Mutations in a nanobody designed against a Flavobacteriales helix-turn-helix transcriptional regulator

The target was a helix-turn-helix transcriptional regulator from Flavobacteriales, possibly a single domain of it: MVDKIDFQKALGRRIKDLRETKNVSQAELAALCNFEKSNMNRIESGKTCPSSYTLYKISTALEVKLSEVTSVIS

The starting nanobody, numbered sequentially, was: QVQLQESGGGLVQPGGSLRLSCAASGSISSNNNMGWYRQVPGKERELVATITSLGITGFADSARGRFTISRGNAKNTVYLQMNNLKPEDTAVYYCWSRIIGTRAPATWGQGTQVTVSS

Co-folded model of the target and the binder:
């Protein structure tokens, strides 16, 4: 069983990887999701666990499937 | 290759409004984000607003609530409506465009000066 903190870190790394692959800056993603810049940084660094709605907004802004965002620890 | 041309900059009094336009020449991908950055001399460029090819808009904290962004019907023009302008909004404003899902570098316009002063 994966600890919550380890899950959050894996999720944050996955989001950062997808964002960088799409050539989208952290500031752009935060703006598109209507997040404060500090909140986007906390998500990507694994300091918080985003809601499913937050993950949906991220997937929409990056034009990826939600399943790609949640495809973390197998 | 896409070229971007900004217009609509100028001098305006505090509390005033200004509308910037950015027209893209050449063929714009249907999968293209556009937006605006601004730069004060001696400082780094900062995001102001962005709009996706699907019409999703985003704003930096400094712009939220005062600025709006829109995209023309053919997706080759983007507009920035700036209301309640403050002296702190004085900067060169750059139009910016990027194709989603590629490693192509962003395309930038030459910039248009916005000055908020009495």
């Amino acid at each position: 069983m994966v600890d919550k903190i380890d899950f959050q870190k894996a999720l944050g790394r996955r989001i950062k990887d997808l964002r960088e692959t799409k050539n989208v800056s952290q500031a752009e993603l935060a703006a598109l999701c209507n997040f404060e810049k500090s909140n986007m940084n906390r998500i990507e660094s694994g300091k918080t666990c985003p809601s499913s709605y937050t993950l949906y907004k991220i997937s929409t802004a990056l034009e990826v499937k939600l399943s790609e965002v949640t495809s973390v620890i197998s | 290759q896409v070229q971007l041309q900004e217009s609509g900059g100028g001098l305006v009094q505090p509390g005033g409004s200004l509308r910037l336009s950015c027209a893209a020449s050449g063929s714009i991908s249907s999968n293209n984000n556009m937006g605006w950055y601004r730069q004060v001399p001696g400082k780094e460029r900062e995001l102001v607003a962005t709009i996706t090819s699907l019409g999703i808009t985003g704003f930096a904290d400094s712009a939220r609530g005062r600025f709006t962004i829109s995209r023309g019907n053919a997706k080759n023009t983007v507009y920035l409506q700036m209301n309640n302008l403050k002296p702190e909004d004085t900067a060169v404003y750059y139009c910016w465009s990027r194709i989603i899902g590629t490693r192509a570098p962003a395309t930038w316009g030459q910039g248009t000066q916005v000055t908020v002063s009495s």

All structures and binding outcomes below were computed, and none was measured.

The first mutant was S53Y, in CDR2, where the serine grazed target E63. Its predicted effect was detrimental. No reliable binding pose emerged, perhaps because the ring was too bulky for this spot.

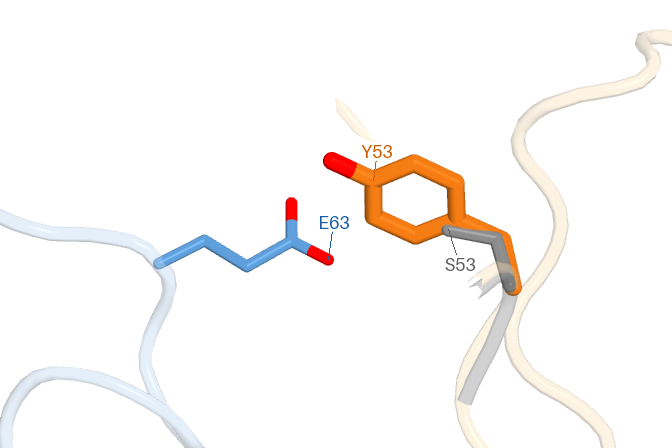
S53Y laid onto the earlier pose near target E63, with the old side chain gray, the new one orange and target residues blue. Only one of the repeated predictions is pictured each time, with dashes for its possible hydrogen bonds; the text follows the consensus of the predictions, so the two can differ.

F59W enlarged a CDR2 ring that lightly touched target A31. The mutant was predicted to grip about as tightly as the working design. The tryptophan also only brushed A31, so its extra surface apparently went unused, although binder I100 now packed against target K22.

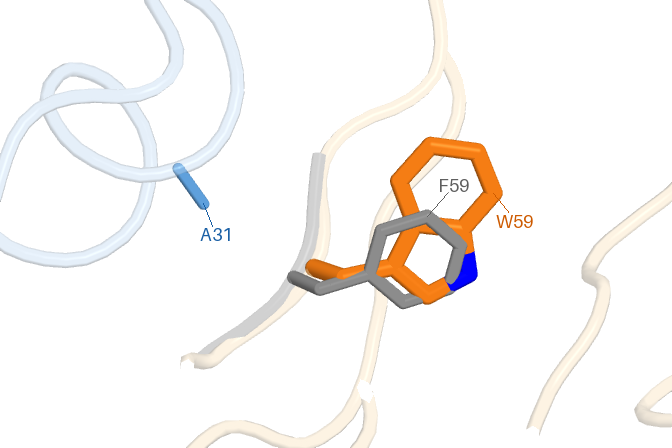
F59W beside target A31.

A104S altered a CDR3 residue whose backbone hydrogen-bonded to target N23. Predicted affinity did not move. The bond persisted, as suits a contact that needs no particular side chain.

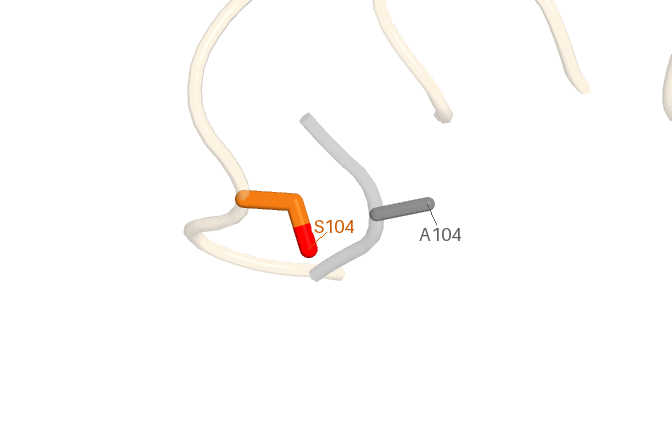
A104S, with no target residue near enough to be drawn.

G58N+R98Q replaced a CDR2 glycine lying close to target A31 and L32, and a CDR3 arginine that formed a salt bridge with target E28, packed against N23 and hydrogen-bonded to its backbone. The pair was predicted to be harmful and gave no dependable pose. Lost charge pairing or crowding at position 58 could each have been responsible.

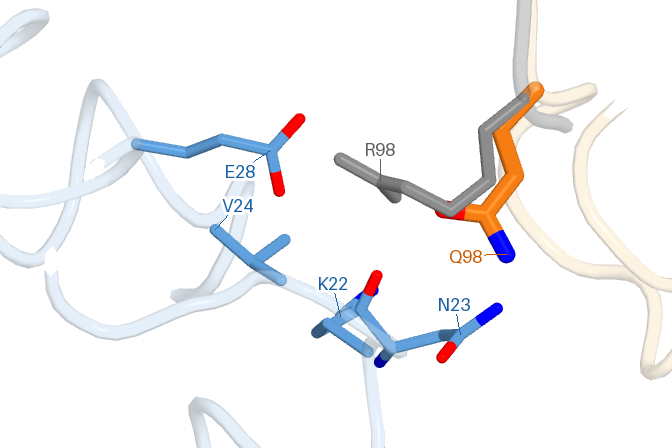
R98Q laid onto the earlier pose, with target K22, N23, V24 and E28.

G58M+F59Y changed two neighbors that both skimmed the target helix at A31. A looser grip was predicted, and the pose was again uncertain. Methionine may have lacked room, but the pair did not separate the two effects.

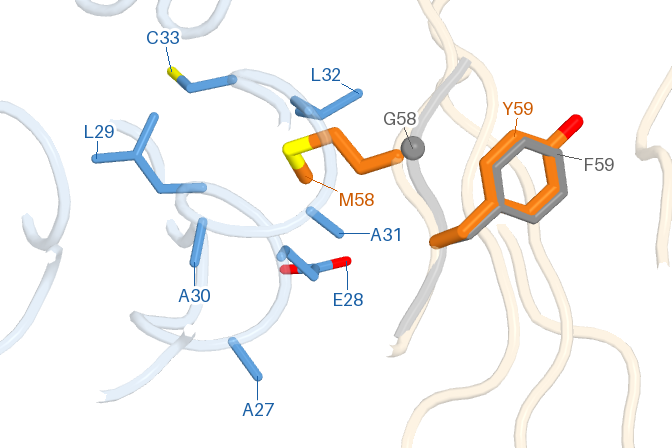
G58M+F59Y laid onto the earlier pose, along target A27 to C33.

G58R changed only the glycine beside target A31 and L32. Predicted affinity fell, with no trustworthy pose. All three substitutions here added a side chain, suggesting that a close approach to the helix left little space for one.

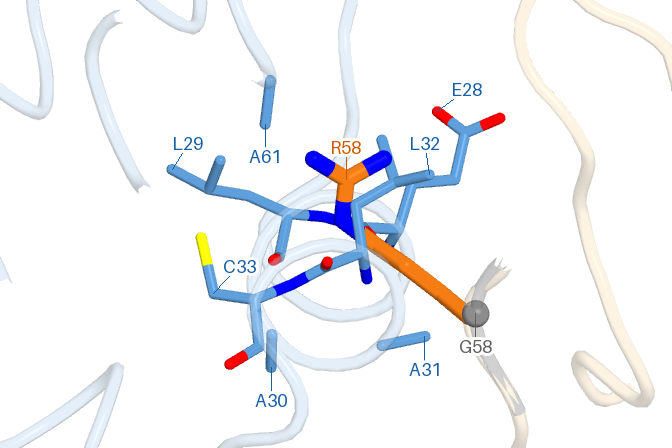
G58R laid onto the earlier pose, with target E28 to C33 and A61.

I56S shortened a CDR2 residue in slight contact with target L32 and T60. The mutation was computed to be inconsequential. Serine still grazed L32, and binder Y37 gained packing against target E28. The isoleucine had probably contributed little.

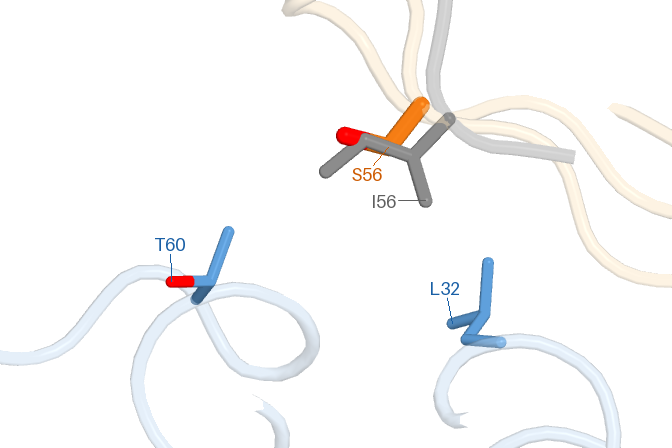
I56S with target L32 and T60.

I100F altered a CDR3 residue that only just reached target K22 and E63. The mutant was predicted to grip more tightly and became the working design. The ring packed against target K22, V24, L62 and E63, and covering this patch of nonpolar side chains and aliphatic stems likely outweighed the loss of binder R98's hydrogen bond to the target N23 backbone.

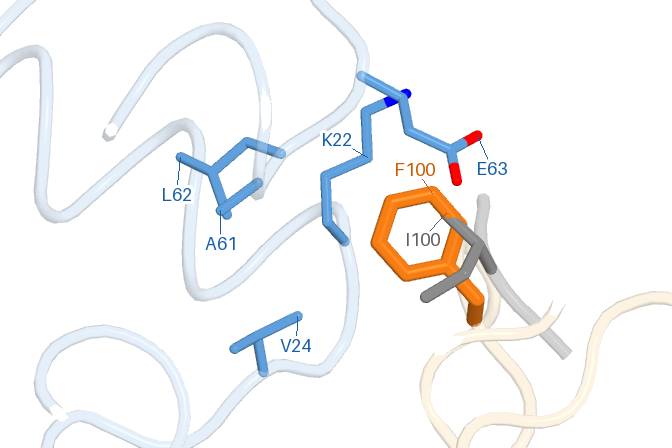
I100F among target K22, V24, A61, L62 and E63.

I99Y+F100E replaced that ring and its neighbor, whose backbone hydrogen-bonded to target N23. Predicted affinity dropped. Y99 kept its bond, while E100 formed a salt bridge with target K22 but gave up packing on V24 and L62 and sat near the like charge of E63. Binder A104 also lost its bond to N23. These costs plausibly exceeded the gains, which included a salt bridge from binder R103 to target E20.

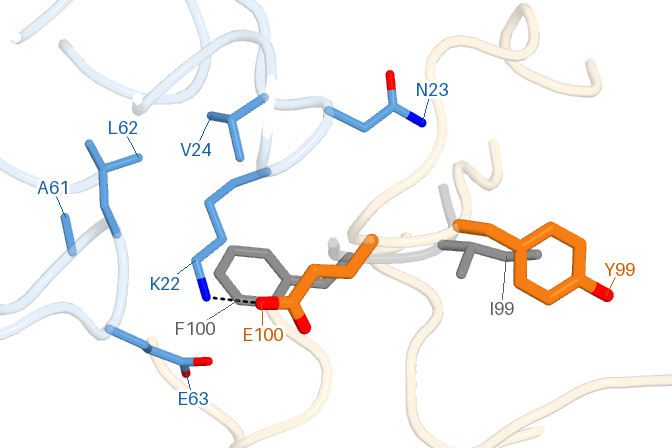
I99Y+F100E with target K22 to V24 and A61 to E63.

T50S removed a methyl group from a CDR2 residue packed against target L32. The change was predicted to be unfavorable. Serine made only glancing contact with target E28 and L32, suggesting that nonpolar bulk mattered here.

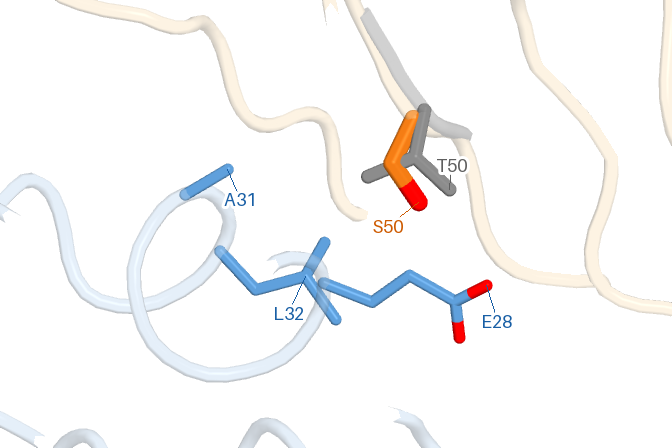
T50S facing target E28, A31 and L32.

T50I replaced the same threonine against target L32. A tighter grip was predicted, and the mutation joined I100F in the working design. Isoleucine packed against both E28 and L32, probably filling space along the helix that serine and threonine left open. Binder R98 regained its bond to the target N23 backbone and binder D61 packed against target E36, while binder L54 lost packing on target E63.

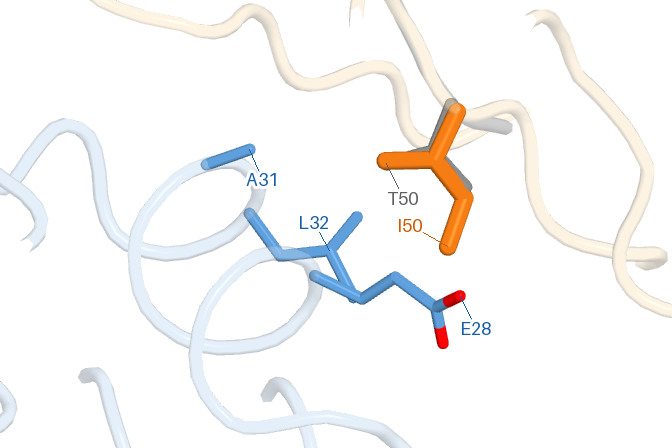
T50I facing target E28, A31 and L32.

F100L exchanged the ring spanning target K22, V24, L62 and E63 for a branched side chain. Computed affinity declined. Leucine packed against only K22 and E63, so hydrophobicity without the ring's reach seemed insufficient.

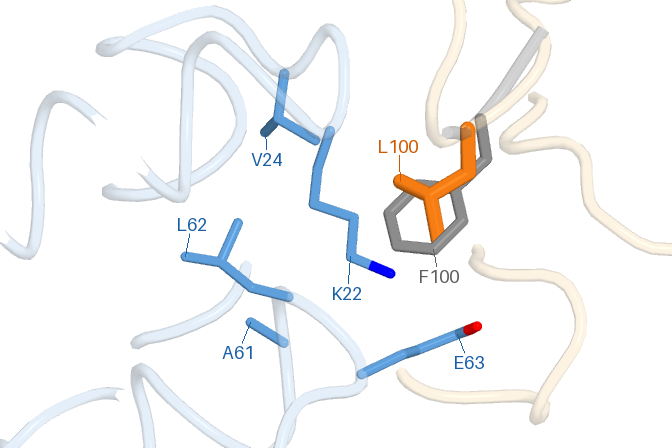
F100L among target K22, V24, A61, L62 and E63.

L54M altered a CDR2 residue that now only brushed target E63. It made no appreciable predicted difference. Methionine touched E63 just as lightly, consistent with a peripheral position.

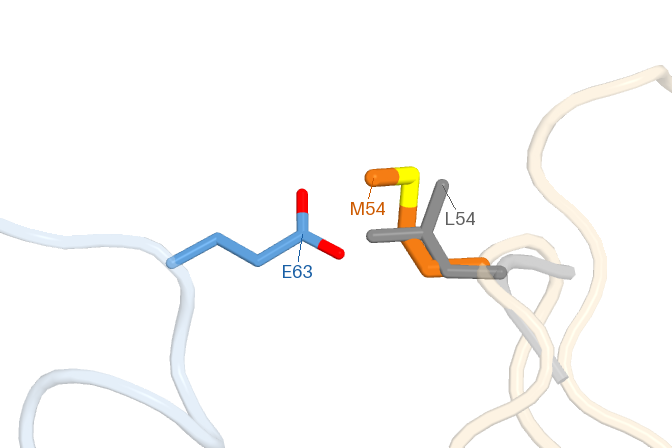
L54M beside target E63.

F100Y+R103K changed the ring on the target's V24 and L62 patch, and a CDR3 arginine that grazed target E20, T21 and N23. The mutant was expected to hold more loosely. Tyrosine kept the ring's packing and added a hydrogen bond to the L62 backbone, while lysine grazed only N23. The contacts did not clearly explain the decline, and neither mutation could be singled out.

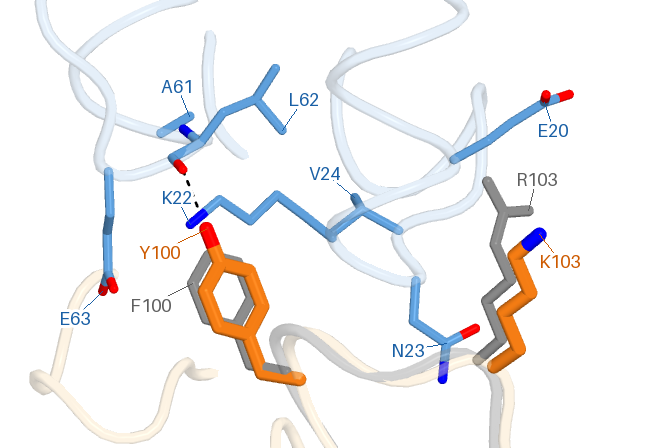
F100Y+R103K with target E20, K22 to V24 and A61 to E63.

F59Y+I99Y combined changes at the light contact with target A31 and the backbone bond to target N23. Predicted affinity stayed about level, and both contacts survived. This suggested that G58M and F100E had been the costly members of the earlier pairs, although the working design had since changed.

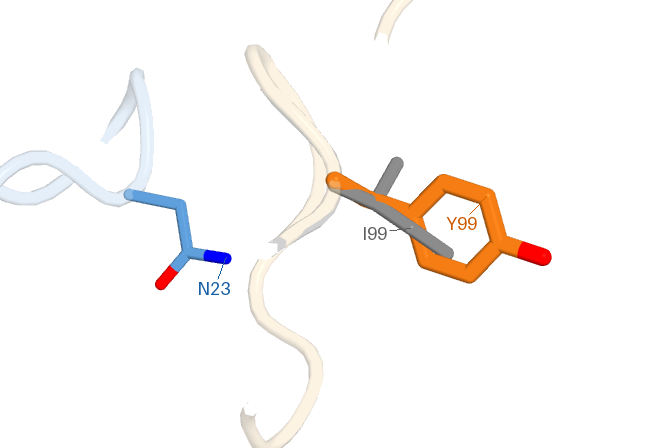
I99Y beside target N23.

F59W+F100I replaced the ring near target A31 and the one spread over target K22, V24, L62 and E63. The predicted effect was strongly detrimental. W59 still grazed A31, I100 scarcely reached K22 and E63, and binder R98 lost its bond to the target N23 backbone. Since F59W alone had been neutral, the missing ring at position 100 was the likelier cause.

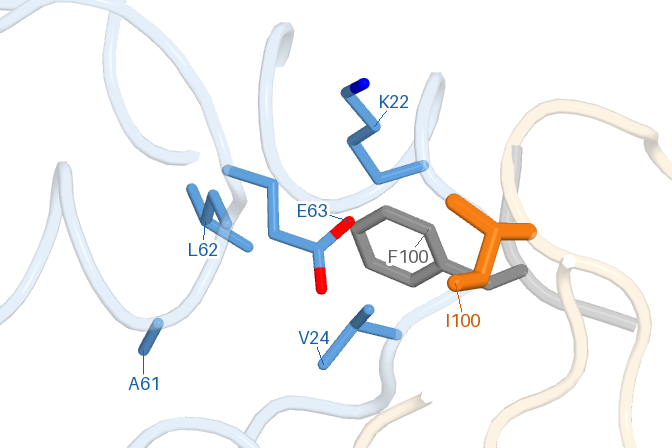
F100I among target K22, V24, A61, L62 and E63.

W96M+G101D changed two CDR3 residues, a tryptophan packed against target E28 and a glycine joined to target K22 by a hydrogen bond between their backbones. The mutant was predicted to grip more tightly and became the working design. D101 kept that bond and added packing and a salt bridge with K22. M96 only grazed E28, and binder R98 and T102 each lost a backbone-involving bond to target N23. The new charge pair was a plausible source of the gain, but neither mutation was tried alone.

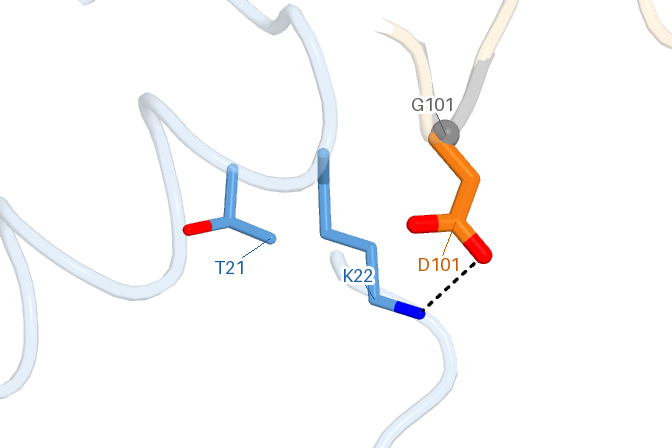
G101D with target T21 and K22.

The best design overall carried T50I+W96M+I100F+G101D. It was predicted to bind far better than the starting nanobody, with a confidently modelled interface, and its sequence was: QVQLQESGGGLVQPGGSLRLSCAASGSISSNNNMGWYRQVPGKERELVAIITSLGITGFADSARGRFTISRGNAKNTVYLQMNNLKPEDTAVYYCMSRIFDTRAPATWGQGTQVTVSS

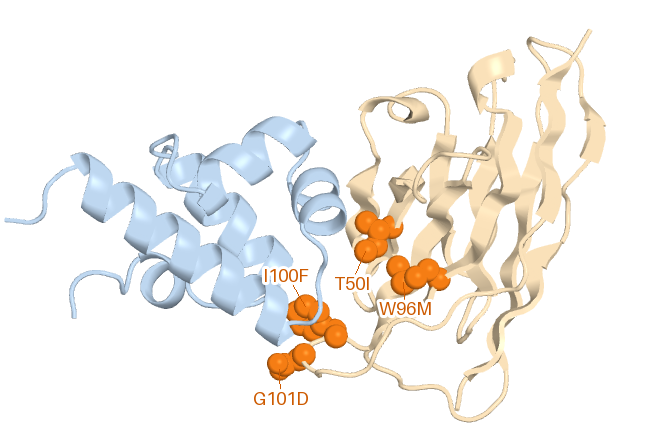
The final complex, with the target pale blue, the binder pale orange and side chains that differ from the start as orange spheres.

For this target, the predictions favored nonpolar packing at two sites: phenylalanine at binder position 100, covering target K22, V24, L62 and E63, and isoleucine at position 50, against target E28 and L32, where binder L47 and T52 also packed. Around these, the favored design paired binder R98 with target E28 and binder D101 with target K22, though neither salt bridge was tested in isolation. Hydrogen bonds ran from binder I99, T102 and A104 to target N23, from binder Y37 to target E28, and from binder R64 to target N34.

Binder positions 54, 56, 59, 99 and 104 tolerated the substitutions tried without predicted benefit. The predictions argued against replacing G58, placing tyrosine at 53, shrinking residue 50, or trading the ring at 100 for an aliphatic or acidic side chain.